Engineer: What surface of the target does this binder cover?

Analyst: A mostly helical patch on the UPF0346 protein Bcer98_1690 from Bacillus cytotoxicus, where acidic side chains and serines lie among aromatic and sulfur-containing ones. The structures and every shift in binding are computed, with no measurement to confirm them.

Engineer: The target sequence is: MKKTFYHYMMKHRAPLVKNEISDLAEAIYDDLSFPKQSEDYHEISSYLECSGLIESMSIFDKAWDLYLQER

The starting minibinder, 78 residues long, is: SEEGLSLEWKIPEPEGEPVPRIYIFKGKRELAAASSPKALKMLMKKYPRLMKKAMRKSPEFREVVLKILEKELEELNQ

Predicted complex (target, then binder):
């Protein structure tokens, strides 16, 4: 069973040392409107761009690449 | 104010159909991005002078905008 991007990101919450990926994970977790069930890169990308939830879409792309490697 | 801001674009590397993303930078700091018509509209409202200048001066940028808009049309035709 393939995990969603949201589910993958939840693994990165509360790290010993905070980093760009863990900050993204916390932002997503705190956002009740985040599309948790989506597996569509473009849907999630547009959501983040429009919501202003995060400061860098380059960090999102890095996280997505990691997700694809582990899906 | 749009002082000191720059506009860039590229196709992100992750999986999916290649749709370019437009970025607004202040130095190295990423301020905003758009790869959908909804997000593009937001950039036009927030950074109108920079976006209009790029539309007038850059044929390449105009093609980027068209590709973003074409993605929406393709989804409507599914």
């Amino acid at each position: 069973m393939k995990k969603t991007f949201y589910h993958y990101m939840m693994k990165h919450r509360a790290p010993l040392v905070k980093n760009e990926i863990s900050d993204l994970a916390e932002a997503i977790y705190d956002d009740l409107s985040f599309p948790k069930q989506s597996e569509d890169y473009h849907e999630i990308s547009s959501y983040l761009e429009c919501s202003g939830l995060i400061e860098s879409m380059s960090i999102f792309d890095k996280a997505w690449d990691l997700y694809l490697q582990e899906r | 104010s749009e002082e000191g801001l720059s506009l860039e674009w590229k196709i992100p590397e992750p999986e999916g159909e290649p749709v370019p993303r437009i970025y607004i930078f202040k130095g190295k700091r990423e301020l905003a991005a758009a790869s959908s018509p909804k997000a593009l509209k937001m950039l036009m409202k927030k950074y109108p002078r920079l976006m209009k200048k790029a539309m007038r001066k850059s044929p390449e940028f105009r093609e980027v905008v068209l590709k973003i808009l074409e993605k929406e049309l393709e989804e409507l035709n599914q």

Is binding to the target diminished in the A33S variant?

Analyst: Yes, predicted binding is greatly diminished. Ala33, on the binder's third strand, rests against the target's Met57. Serine trades that for a hydrogen bond to the target's Glu49. Elsewhere, binder Ser36 loses target Ser46 and binder Ala39 loses Glu49, while new contacts form with the target's Arg71 and Glu55. A hydroxyl probably suits this nonpolar spot poorly. The starting design remains the running best.

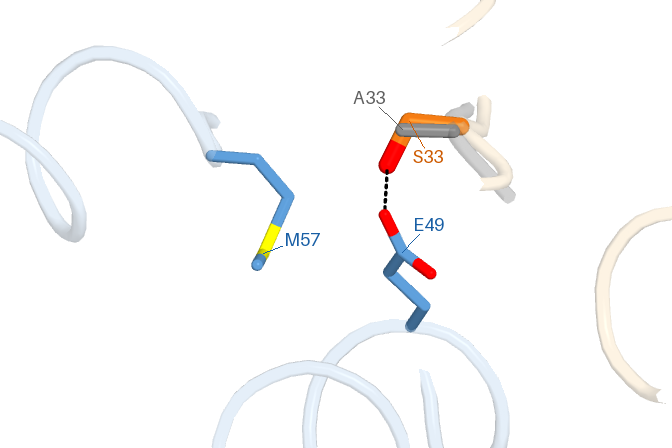
A33S beside target Glu49 and Met57, with the old side chain gray, the new one orange and target residues blue. Dashes in these pictures mark polar contacts in a single prediction; the description keeps to bonds found in a majority of the models.

Engineer: Will the target be bound less tightly after I24V+A32M+K53E?

Analyst: Yes, far less tightly in the prediction, so the changes are dropped. These binder positions, on the second strand, third strand and second helix, have no stable target contact beforehand, and the variant cannot be placed reliably. The contacts neither explain the loss nor single out a change.

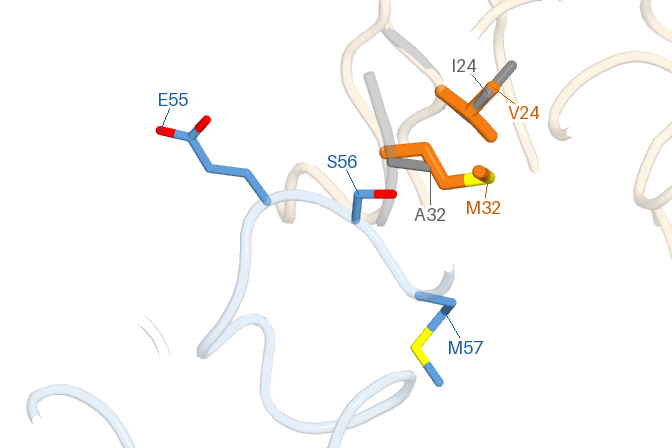
A32M and I24V with target Glu55, Ser56 and Met57, the old binder overlaid on the new pose.

Engineer: Assuming the R21V variant were built, would it beat the running best at binding the target?

Analyst: Probably not; it is expected to fall far short. From the binder's second strand, Arg21 hydrogen-bonds to the target's Tyr41 and Ser45, forms salt bridges with its Glu49 and Asp61, and leans on its Met57. With valine, no dependable binding arrangement emerges, presumably because a short, uncharged side chain cannot hold that network together.

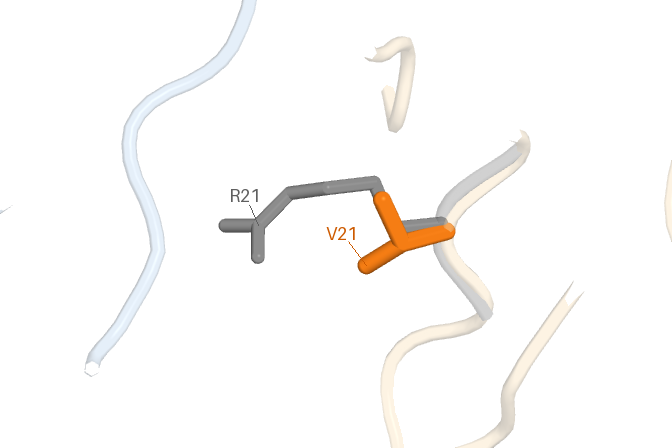
R21V, the old binder overlaid on the new pose, with no target residue near enough to draw.

Engineer: Does M42K tend to improve or spoil binding?

Analyst: It tends to spoil predicted binding severely. Met42, on the binder's first helix, lies against the target's Cys50, and with lysine the binder's placement becomes uncertain. Lysine is similarly long and flexible, so its charge is the likely problem at this nonpolar contact.

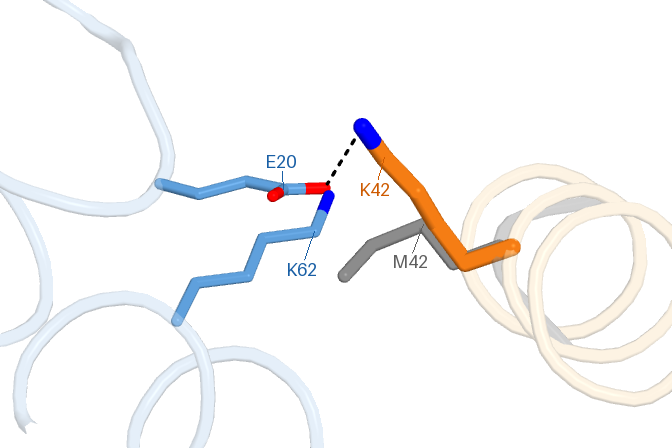
M42K with target Glu20 and Lys62, the old binder overlaid on the new pose.

Engineer: Is binding diminished in the S36N variant?

Analyst: Yes, sharply, according to the prediction. Ser36, in a binder loop, hydrogen-bonds to the target's Ser46, and the variant has no trustworthy fit. Asparagine can also hydrogen-bond, but its larger amide may not suit the available space.

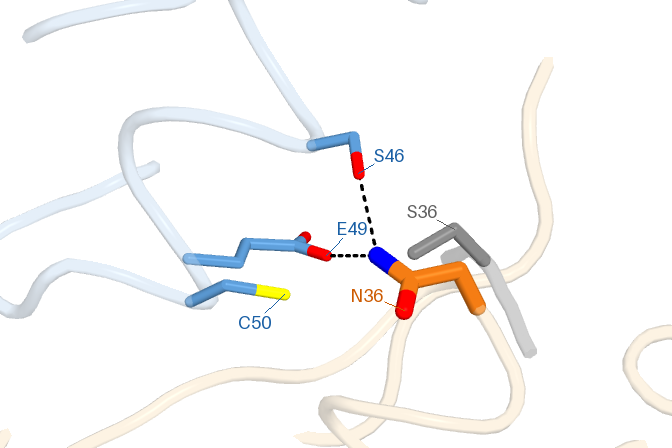
S36N beside target Ser46, Glu49 and Cys50.

Engineer: Will the target be bound less tightly after R21K?

Analyst: Yes, much less tightly, as modelled. Lysine keeps the positive charge on the second strand, yet like valine it yields no convincing complex. That suggests the target's Tyr41, Ser45, Glu49 and Asp61 need arginine's flat guanidinium group, which donates hydrogen bonds in several directions. The starting design still stands.

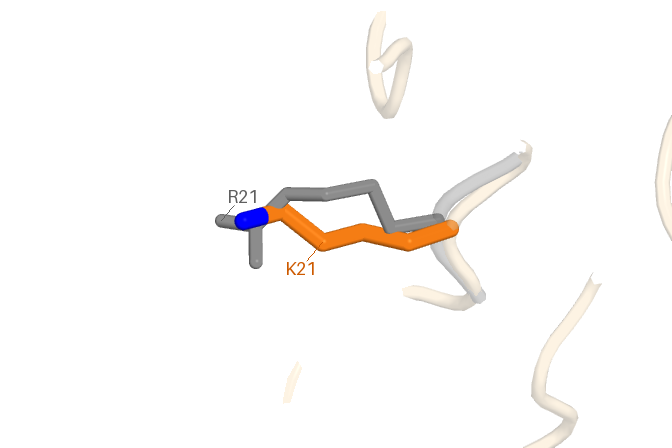
R21K, the old binder overlaid on the new pose, with no target residue within drawing range.

Engineer: Would an F61I variant, if built, beat the running best?

Analyst: Most likely, yes; predicted binding improves, and F61I is carried forward. Neither phenylalanine nor isoleucine keeps contact with the target from this position on the binder's third helix. The binder's own packing may benefit, but the contacts do not explain the gain.

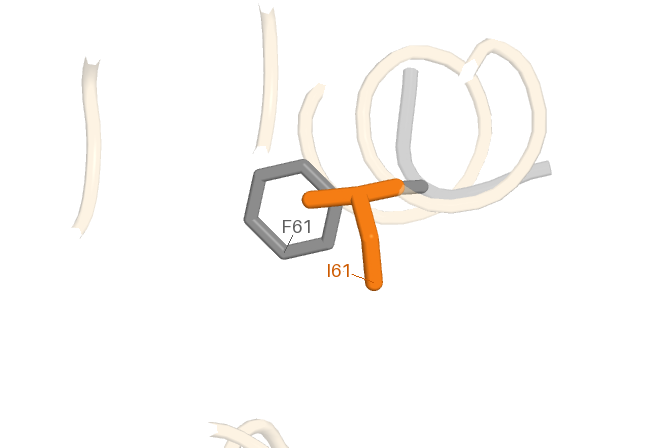
F61I, with no target residue close enough to show.

Engineer: Does P14V+F25M+K53E tend to improve or spoil binding?

Analyst: It tends to improve computed binding, and all three changes join the running best. In a binder loop, Val14 sits against the target's Tyr41, as proline does beforehand. Binder positions 25, on the second strand, and 53, on the second helix, have no lasting target contact before or after.

Elsewhere, binder Val19 shifts from the target's His42 to its Tyr41, and the backbone of binder Glu17 loses a hydrogen bond to that histidine. Binder Glu30 gains one to the backbone of target Ser58. The binder may settle in more favorably, but no single change can take the credit.

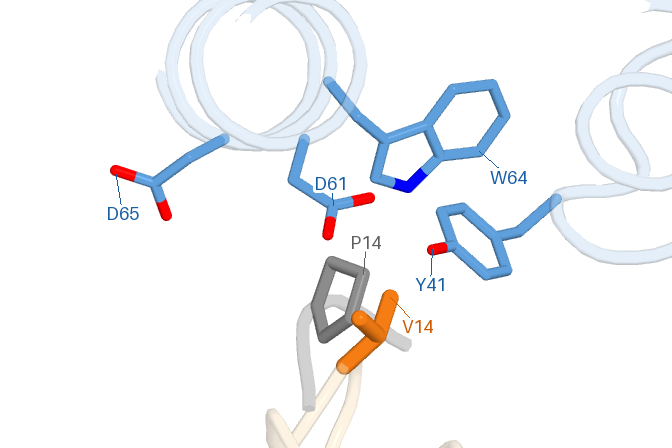
P14V with target Tyr41, Asp61, Trp64 and Asp65.

Engineer: Is binding diminished in the P12F+A32M+K67S variant?

Analyst: No, it is predicted to be about the same, and the running best stays. Binder loop position 12 only grazes the target's Asp61 with either side chain. On the third strand, Met32 loses alanine's faint touch on target Glu55, while position 67 on the third helix has no steady partner either way. Hydrogen bonds to the target's Trp64 and Ser58 backbone disappear, as does a salt bridge to its Glu55, without evident net cost.

Since A32M and K53E each appear in a tolerated combination, I24V becomes the suspect in the second step, though it is not isolated and the backgrounds differ.

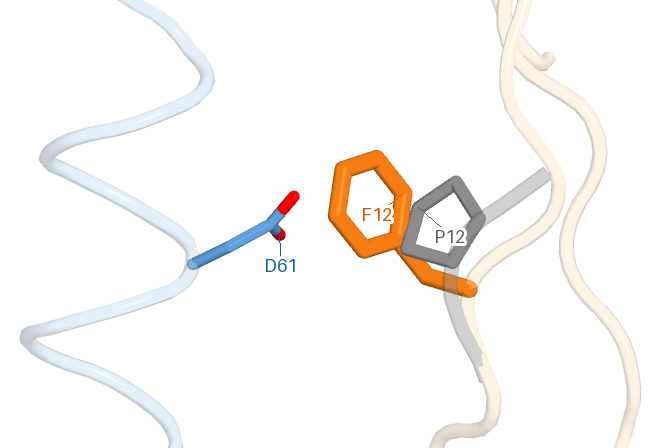
P12F beside target Asp61.

Engineer: Will the target be bound less tightly after P12F alone?

Analyst: No, about equally tightly in the prediction, so it is not kept. Where proline only brushes the target's Asp61, the ring now presses against both that residue and target Tyr41. However, binder Glu15 loses its hydrogen bond to target Trp64, and binder Arg29 its salt bridge to target Glu55. The gains and losses may cancel.

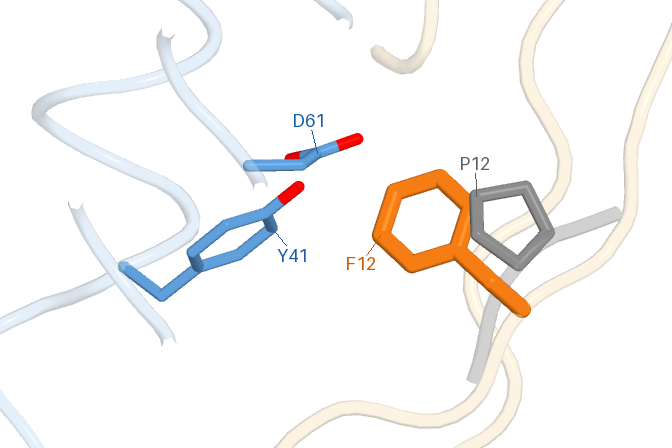
P12F with target Tyr41 and Asp61.

Engineer: Assuming the L31K variant were built, would it beat the running best?

Analyst: Most likely, yes; it is expected to bind better and becomes the running best. Leu31, on the binder's third strand, hardly reaches the target's Glu55. Lysine lies along that glutamate and forms a salt bridge with it, while binder Arg29 gives up its own. Position 31 seems the better place from which to meet this negative charge.

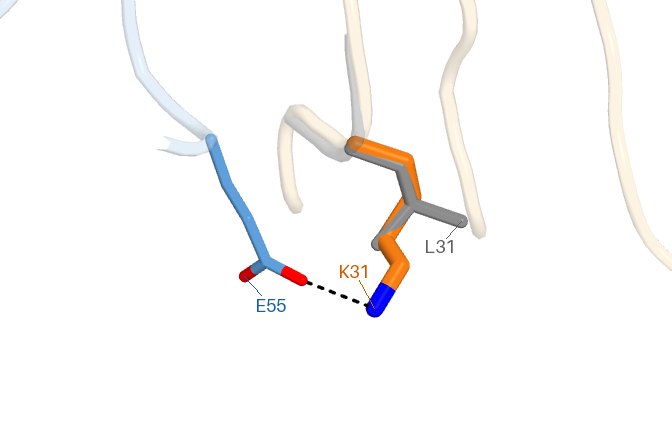
L31K beside target Glu55.

Engineer: Does E15Q tend to improve or spoil binding?

Analyst: It seems to do neither in the prediction, so Glu15 stays in this binder loop. Glutamine keeps the hydrogen bond to the target's Trp64 and the packing against its Leu68, but loses the salt bridge to its Arg71. That bridge apparently adds little, perhaps because it lies at the target's chain end, where water can compete.

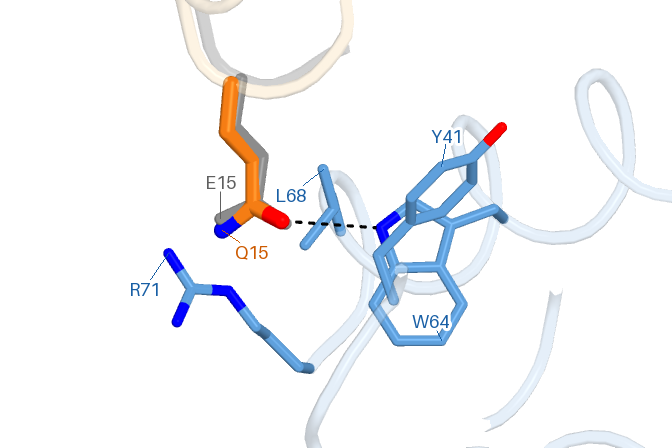
E15Q with target Tyr41, Trp64, Leu68 and Arg71.

Engineer: Is binding diminished in the E30T variant?

Analyst: Yes, modelled binding drops steeply, and the change is discarded. Glu30, on the binder's third strand, nestles against the target's Ser56 and Ser58, hydrogen-bonding to both and to the backbone of its Met57 and Ser58. With threonine, the binder finds no reliable seat. It probably lacks the reach and the carboxylate needed to accept those bonds.

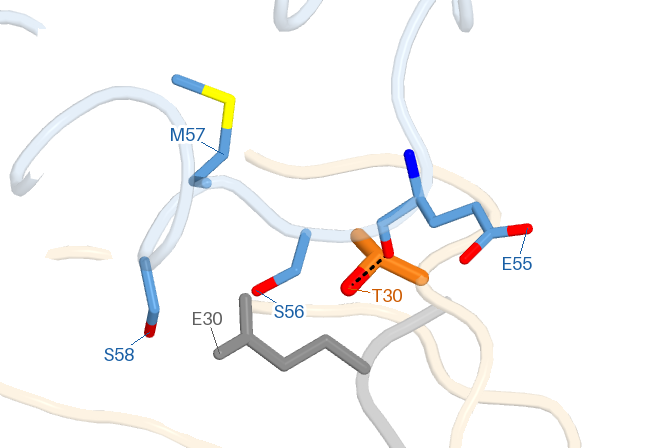
E30T with target Glu55, Ser56, Met57 and Ser58.

Engineer: Will the target be bound less tightly after V14R+E30R+K31I?

Analyst: Yes, far less tightly by prediction, and the running best is unchanged. This step replaces the loop valine against the target's Tyr41, the strand glutamate bonded to its Ser56 to Ser58 stretch, and the lysine paired with its Glu55. The resulting complex is too uncertain to read. Losing binder Glu30 could be enough, given E30T, but the three effects cannot be separated.

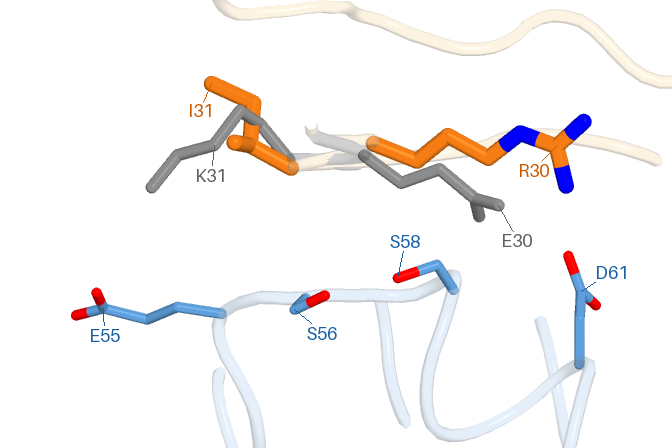
E30R and K31I with target Glu55, Ser56, Ser58 and Asp61, the old binder overlaid on the new pose.

Engineer: Which design is best overall?

Analyst: The one carrying P14V+F25M+L31K+K53E+F61I, which is predicted to bind far better than the start and has a confidently modelled interface. Its sequence is: SEEGLSLEWKIPEVEGEPVPRIYIMKGKREKAAASSPKALKMLMKKYPRLMKEAMRKSPEIREVVLKILEKELEELNQ

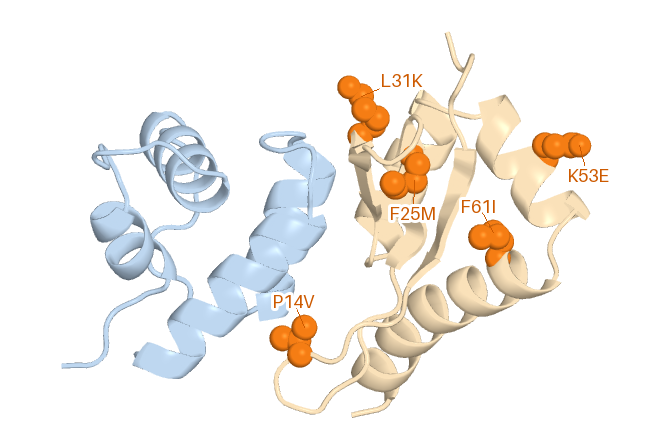
The whole final complex, target pale blue and binder pale orange, with side chains that differ from the start as orange spheres.

Engineer: What does this target want from a binder?

Analyst: The predictions favor two polar anchors on the binder: Arg21 for the target's Tyr41, Ser45, Glu49 and Asp61, and Glu30 for its Ser56 to Ser58 stretch. Around them, they favor a small nonpolar Ala33 against target Met57, an uncharged Met42 against target Cys50, a compact Ser36 bonded to target Ser46, and a positive Lys31 at target Glu55.

Binder positions 12 and 15 look more forgiving. Ile61 helps without steady target contact, while Val14, Met25 and Glu53 are supported only as a group. The predictions argue against shortening either anchor, adding polarity at binder positions 33 or 42, or enlarging Ser36, even when the swap looks as mild as R21K or A33S.